# Substitutions in a minibinder against DinB

The starting design was a 72-residue minibinder modelled with two helices and a strand against damage-inducible protein DinB from Bacteroidota.

Target sequence: MIQTSKQTRTLATLVKDYAAYNAWANKTLINWLRTKPEELMDASVASSFHSINKTLQHYLEAQQYWLAIIKDEAPELSTYQRTAPIPTAALFDLVVEQSAAFSDFVATLNDEDLQESVLIVTEYFQSNRDKFEYIQHVMNHSTYHRGQIVTMGRHIGLTDAPMTDYNFFLLMA

Starting design: SDEEALRRLRDAAFILYVFGFAPEIRVDPPPNRHVHIEINRAYADDPLVVRIRRRLYRDNPDYTYDVEIVDN

In silico complex, binder last:
Amino acid sequence: MIQTSKQTRTLATLVKDYAAYNAWANKTLINWLRTKPEELMDASVASSFHSINKTLQHYLEAQQYWLAIIKDEAPELSTYQRTAPIPTAALFDLVVEQSAAFSDFVATLNDEDLQESVLIVTEYFQSNRDKFEYIQHVMNHSTYHRGQIVTMGRHIGLTDAPMTDYNFFLLMA
Amino acid sequence: SDEEALRRLRDAAFILYVFGFAPEIRVDPPPNRHVHIEINRAYADDPLVVRIRRRLYRDNPDYTYDVEIVDN
């Protein structure tokens, strides 16, 4: 008797779906922000980072850093050199484009790739975790800051933010 | 060299920023040689934050530092 098994979902399936979610959630949030007065993106609001744009730039740069790490590339660390902010339209484009690039790269990784250890050695710390652990951090970190942006928006009159729950993403799959 | 020292200083600043320890950070290169850092109170005594600050001061003694502890 031959018994067929259902398609096995693996670590790669989970991580790919989570990265695709992150790209969708970032794009959904950004598309909403594009409909709002641009001056509000720099409005001062008490939070970890003191405006919507500052919060967006922070987690964009975190996503860029970790993508370089999991690609075994040297991260670009020049953003703190800027004396002027990234213009809002360019920042919005970068968040969407970089999140898509992150998801596209993750989609190329199989279970063995995801379980390869990545040693980070800097002058200040060392970390030795599997690629999937760093990817999971980025997904959680971006979700955290999207939540801050929605709440910051409400404090300055932006009260119609879209639903970006992971379950909502799954229902649309 | 001055360029290598600045790069290391900017790398340290970026790590404080990316890990969320320092919501505001600015490194002014020569001739000013000044660093402004706002550190979240919750992490001011974190071992990683303390280690990064100690190495910054040790390796870049010609720089001046303005460090503020801020609430979130």

Helix 1 supplied most of the interface, setting Phe14 against DinB Tyr65, Leu77 and Tyr80, Tyr17 against DinB Phe49 and His58, and Ile15 and Phe19 against DinB Phe125. Helix 2 covered DinB Tyr124, in a loop, while strand 1 reached DinB Phe49 and Lys54. All structures and binding changes here were computed, not measured. Residues belong to the binder unless labelled DinB.

## The helices and the DinB loops

The first mutant, Ile52Val+Leu56Lys, changed helix 2, where Ile52 rested on DinB Tyr124 and Leu56 grazed it. Against the parent sequence (the best design so far), it likely lost heavily on binding. No reliable pose emerged, so contacts could not explain why.

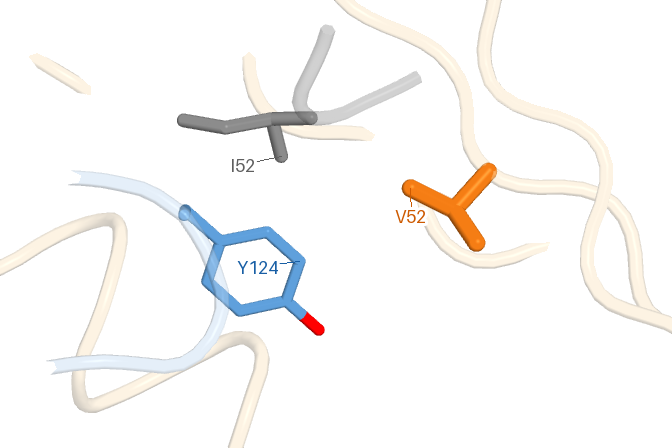
Ile52Val overlaid on the parent's pose beside DinB Tyr124, with the old side chain gray, the new one orange and target residues blue. Each close-up shows one of several predicted models, with close polar atoms joined by dashes; the description keeps to bonds found in a majority of the models.

Arg10Glu reversed a helix 1 charge lying against DinB Tyr80 and Gln81. It seemed inconsequential for predicted binding. Glutamate still reached DinB Tyr80, suggesting that the positive charge was dispensable.

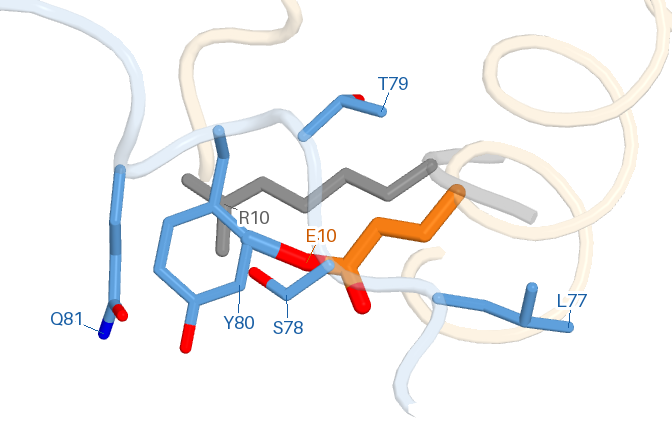
Arg10Glu beside DinB Leu77 through Gln81.

Phe19Leu+Ile52Asn replaced residues touching DinB Phe125 and Tyr124, respectively. Versus the parent sequence, this was probably a much weaker binder. It could not be placed confidently, though losing a ring or making a hydrophobic contact polar could each have hurt.

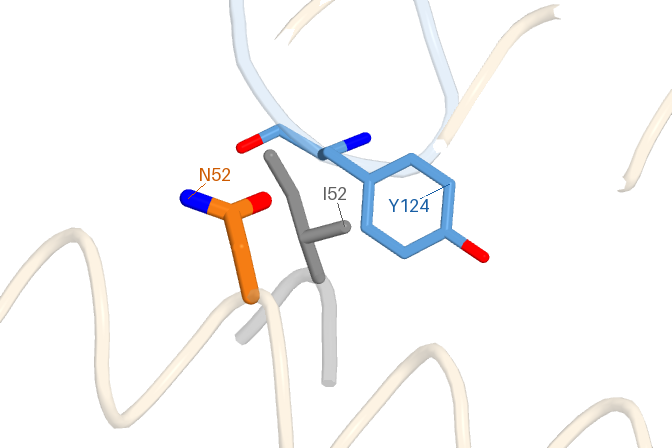
Ile52Asn beside DinB Tyr124.

Arg10Leu+Ala12Leu altered helix 1, where Arg10 met DinB Tyr80 and Gln81 and Ala12 met DinB Tyr124. The pair likely lost on binding. Its pose was uncertain, leaving crowding at position 12 only a guess.

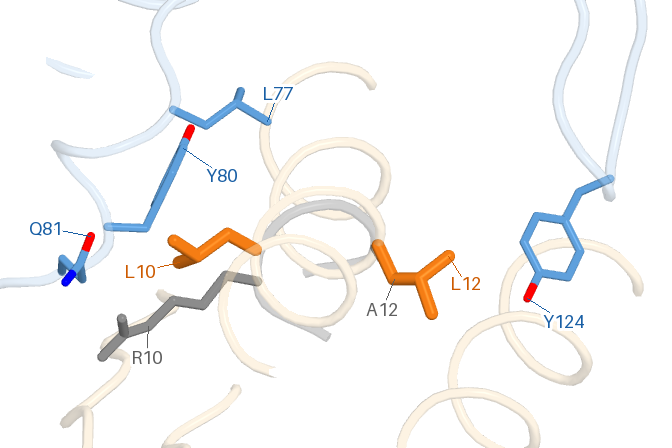
Arg10Leu+Ala12Leu with DinB Leu77, Tyr80, Gln81 and Tyr124.

Asp11His+Arg55Tyr replaced a helix 1 aspartate that brushed DinB Leu77 and Tyr80, and a helix 2 arginine that touched DinB Tyr124 and hydrogen-bonded to the DinB Glu123 backbone. It appeared favorable to predicted binding and became the parent sequence. His11 settled against DinB Leu77 and Thr122, and Tyr55 against DinB Glu123 and Tyr124. Rings may have covered these loops better than charged side chains, though neither substitution was tested alone.

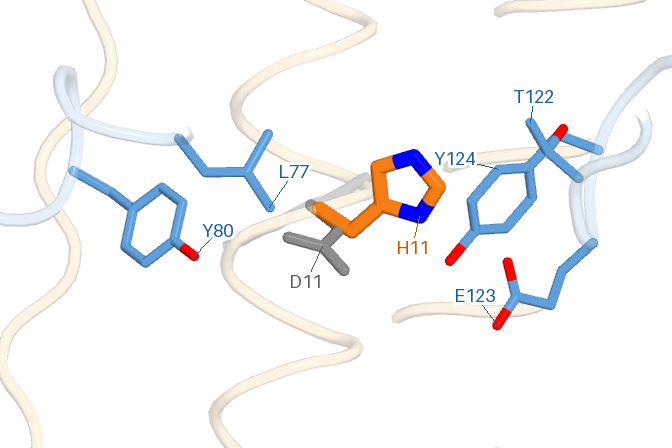
Asp11His among DinB Leu77, Tyr80 and Thr122 through Tyr124.

Arg10Gln removed the charge beside DinB Tyr80 and Gln81. This mutant was probably as good a binder as its parent, which was retained. Glutamine only skimmed DinB Leu77, again suggesting that the arginine contributed little.

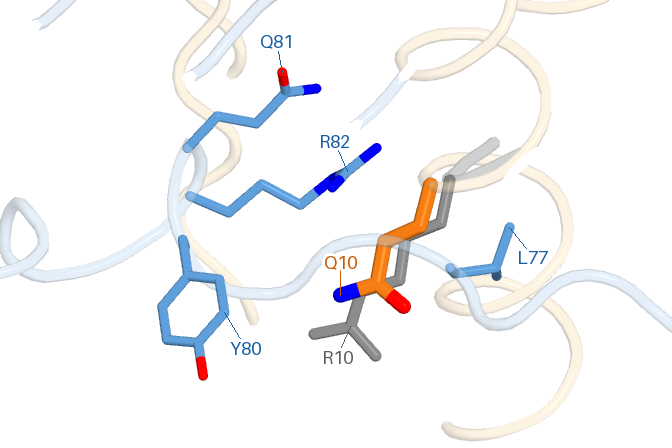
Arg10Gln near DinB Leu77, Tyr80, Gln81 and Arg82.

## The strands and the surroundings of DinB Tyr124

Glu38Asp+Ile52Met changed a strand 2 residue grazing DinB His50 and the isoleucine on DinB Tyr124. Against the parent sequence, it likely lost on binding. Asp38 made no lasting contact, while Met52 still reached the tyrosine, perhaps fitting less snugly than the stiffer, branched isoleucine.

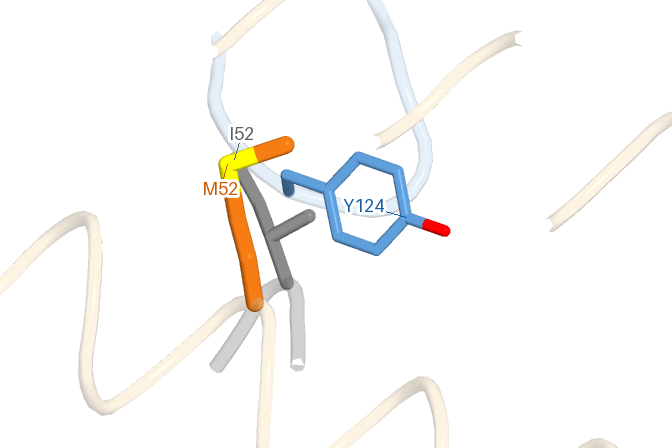
Ile52Met beside DinB Tyr124.

Leu48Ala+Val70Ala trimmed a helix 2 leucine on DinB Tyr124 and a strand 3 valine without steady target contact. It seemed unfavorable to predicted binding. Ala48 no longer reached the tyrosine, a plausible cost, although Ala70 might also have loosened the fold.

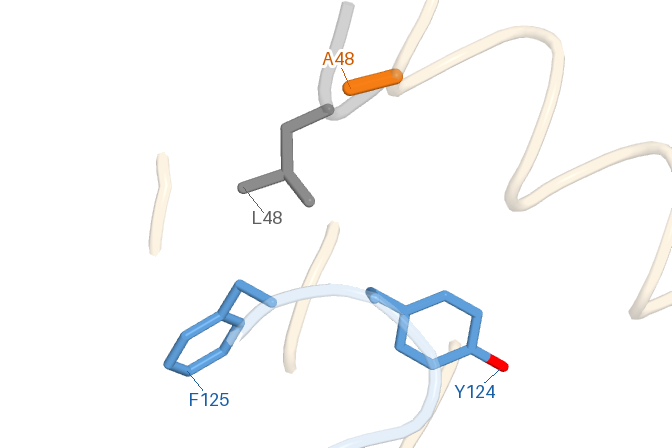
Leu48Ala near DinB Tyr124 and Phe125.

His11Lys+Ala22Leu replaced the histidine on DinB Leu77 and Thr122 and a loop alanine brushing DinB Phe49. The mutant was probably the weaker binder. Lys11 retained only DinB Leu77, Leu22 made no stable contact, and Tyr17 lost its backbone hydrogen bond to DinB His58, suggesting that helix 1 sat less well.

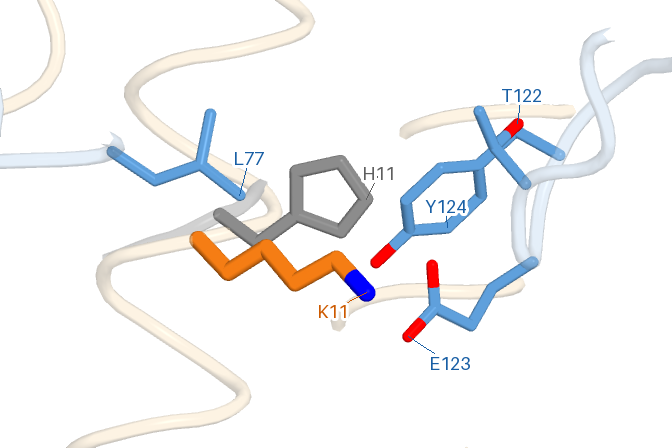
His11Lys with DinB Leu77 and Thr122 through Tyr124.

Arg10Glu+Leu48Ile changed the arginine on DinB Tyr80 and Gln81 and the leucine on DinB Tyr124. It likely won on binding and was carried forward. Both new residues touched DinB only lightly, while Tyr17 gained contact with DinB Tyr80 and Pro23 with DinB His50. Arg10Glu had tied in an earlier background, so Ile48 or the combination may have helped the binder settle.

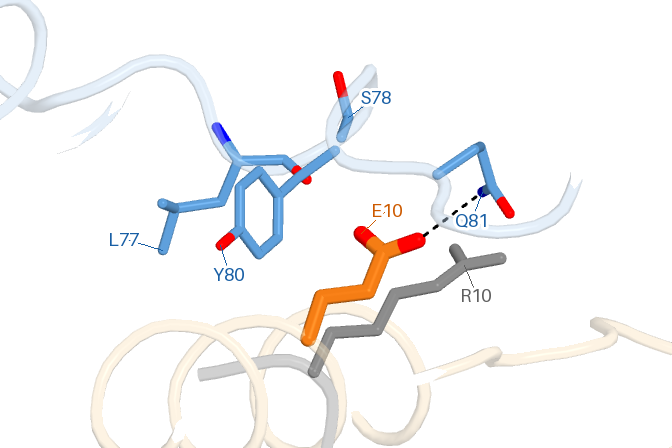
Arg10Glu near DinB Leu77, Ser78, Tyr80 and Gln81.

Pro23Val+Asn60Phe replaced a strand 1 proline against DinB Phe49 and His50 and a loop asparagine lacking steady target contact. It appeared strongly favorable to predicted binding, and both substitutions were kept. Val23 stayed on DinB Phe49, Phe60 remained off the interface, and His11 gained hydrogen bonds to DinB Tyr65 and Tyr124. Valine generally suits strands better than proline, but either substitution could have acted indirectly.

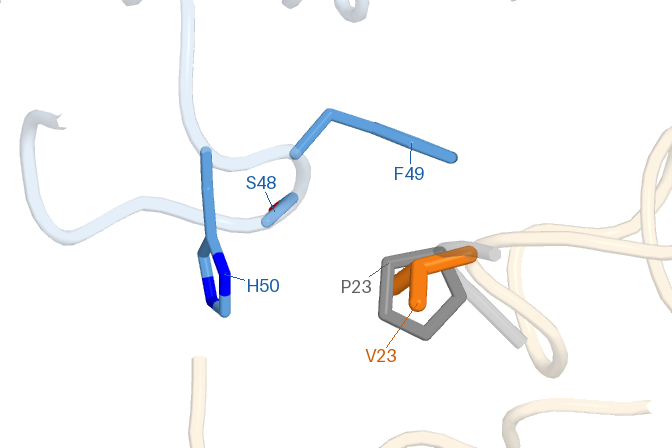
Pro23Val beside DinB Ser48, Phe49 and His50.

## Helix 1 along DinB Tyr65 and Tyr124

Val18Leu lengthened a helix 1 side chain resting on DinB Ala62 and Tyr65. It was probably the stronger binder and became the parent sequence. Leu18 also reached DinB Trp66. Fuller hydrophobic packing apparently outweighed losses elsewhere, including the salt bridge from Glu24 to DinB Lys54.

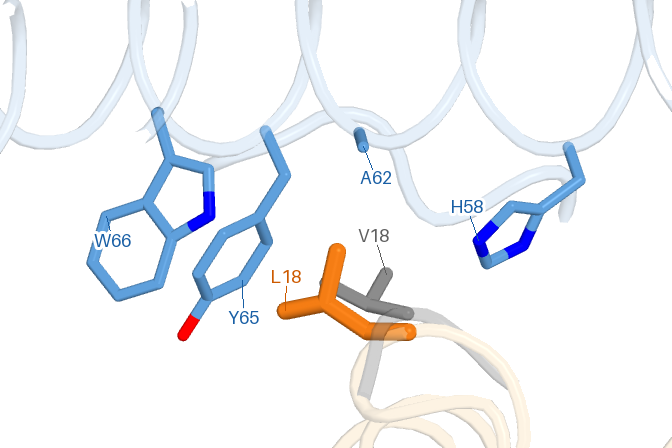
Val18Leu among DinB His58, Ala62, Tyr65 and Trp66.

Leu18Met+Ile52Met replaced that leucine and the isoleucine on DinB Tyr124. Against the parent sequence, it likely lost on binding by a wide margin. Met52 kept its partner, but Met18 missed DinB Ala62, and His11 lost its hydrogen bond to DinB Tyr124. Branched shapes may have mattered at either position.

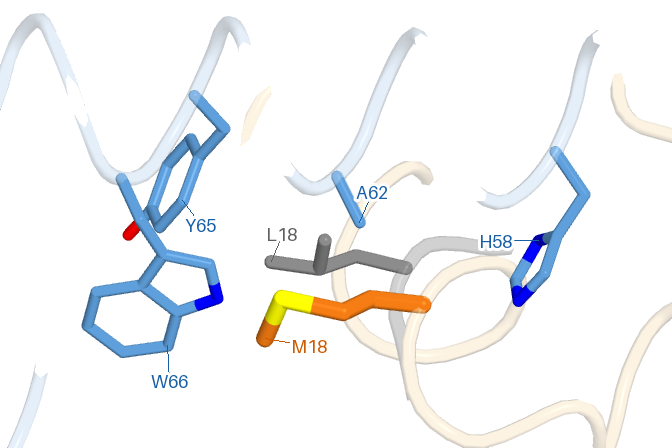
Leu18Met among DinB His58, Ala62, Tyr65 and Trp66.

Phe14Tyr+Asp71Leu altered the ring against DinB Glu61, Tyr65 and Leu77 and a loop aspartate grazing DinB His50. It seemed highly unfavorable to predicted binding. Tyr14 hydrogen-bonded to the DinB Glu61 backbone, Leu71 had no steady partner, and His11 and Leu18 lost DinB Tyr65 and Trp66, respectively. Accommodating the hydroxyl may have displaced those neighbors.

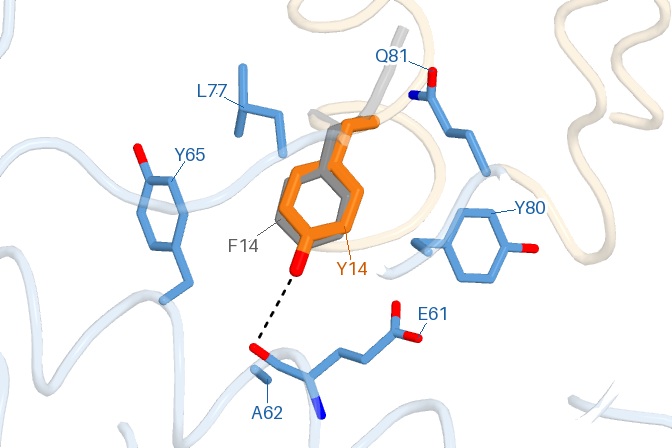
Phe14Tyr with DinB Glu61, Tyr65, Leu77 and Tyr80.

Ala12His+Phe14Tyr paired the same ring change with enlargement of Ala12, which touched DinB Tyr124 and hydrogen-bonded to it through the backbone. This was probably a far weaker binder. His12 bonded to that tyrosine, but Tyr14 shifted to DinB Leu77 and Gln81, and His11 lost its hydrogen bonds. Extra bulk at either site may have been responsible.

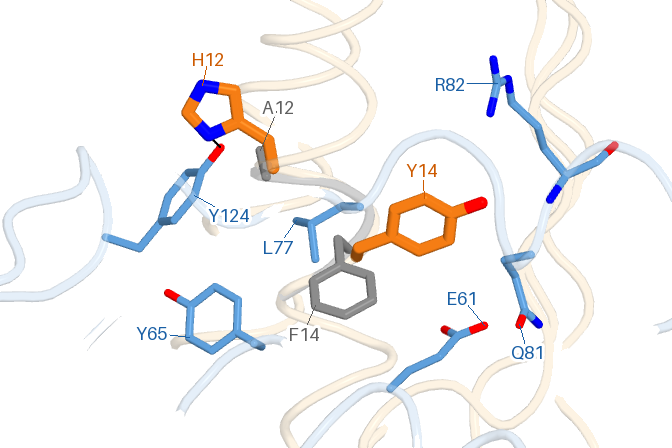
Ala12His+Phe14Tyr with DinB Glu61, Tyr65, Leu77, Gln81 and Tyr124.

Ala12Ser added just a hydroxyl to the alanine against DinB Tyr124. It likely lost heavily on binding. Ser12 hydrogen-bonded to DinB Glu123 and Tyr124, but the bonds from His11 to DinB Tyr124 and from the Tyr17 backbone to DinB His58 disappeared. The new bonds may have competed with a better arrangement.

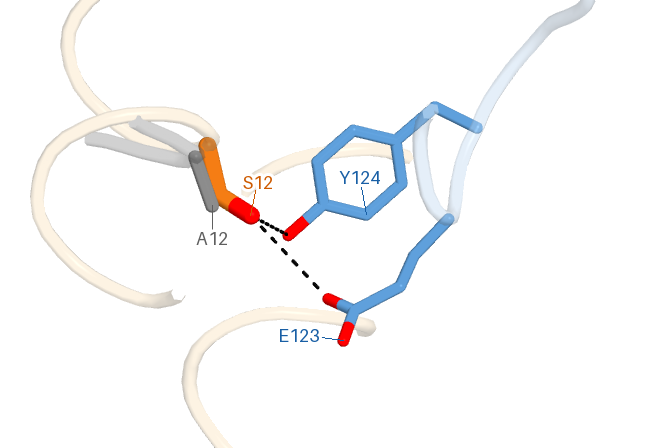
Ala12Ser beside DinB Glu123 and Tyr124.

Leu18Tyr+Ile48Val changed the leucine on DinB Ala62, Tyr65 and Trp66 and the isoleucine brushing DinB Tyr124 and Phe125. It appeared very unfavorable to predicted binding. Tyr18 hydrogen-bonded to DinB Trp66 and His137, but Val48 lost touch with the target and Phe19 left DinB Phe125. Tyrosine may have been too large, or valine too short.

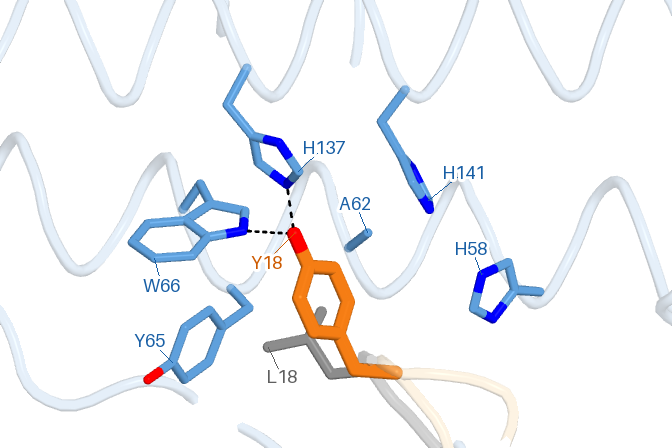
Leu18Tyr with DinB Ala62, Tyr65, Trp66 and His137.

## The interface as a whole

The best design carried Arg10Glu+Asp11His+Val18Leu+Pro23Val+Leu48Ile+Arg55Tyr+Asn60Phe. It had a confidently modelled interface and was predicted to bind far better than the start.

Final design: SDEEALRRLEHAAFILYLFGFAVEIRVDPPPNRHVHIEINRAYADDPIVVRIRRYLYRDFPDYTYDVEIVDN

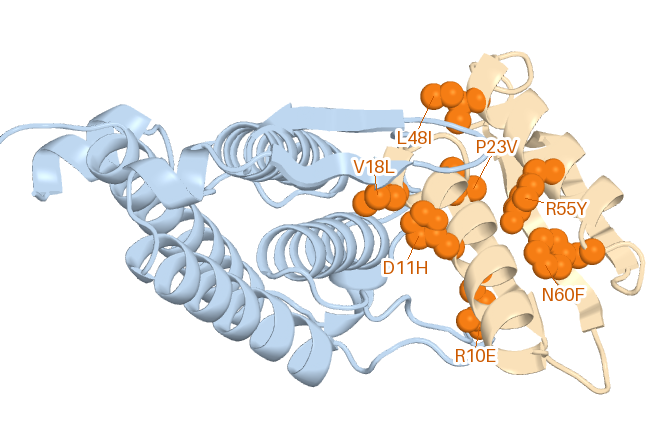
The final complex, with DinB pale blue, the binder pale orange and substituted side chains as orange spheres.

The predictions favored a largely hydrophobic helix 1, with Phe14 and Leu18 around DinB Tyr65, Tyr17 at DinB Phe49 and His58, and Ile15 and Phe19 on DinB Phe125. They also favored enclosing DinB Tyr124 with a hydrogen-bonding His11, a small nonpolar Ala12, a branched Ile52 and an aromatic Tyr55. Position 10 tolerated either charge or a neutral amide, while Val23, Ile48 and Phe60 were supported only as members of pairs.

The predictions disfavored even a hydroxyl at position 12. Mutants carrying tyrosine at 14, methionine or tyrosine at 18, a smaller residue at 48, or any tested replacement of Ile52 also fared worse, always alongside another substitution. Close nonpolar packing that preserved existing hydrogen bonds generally did better in the models than new bonds formed at their expense.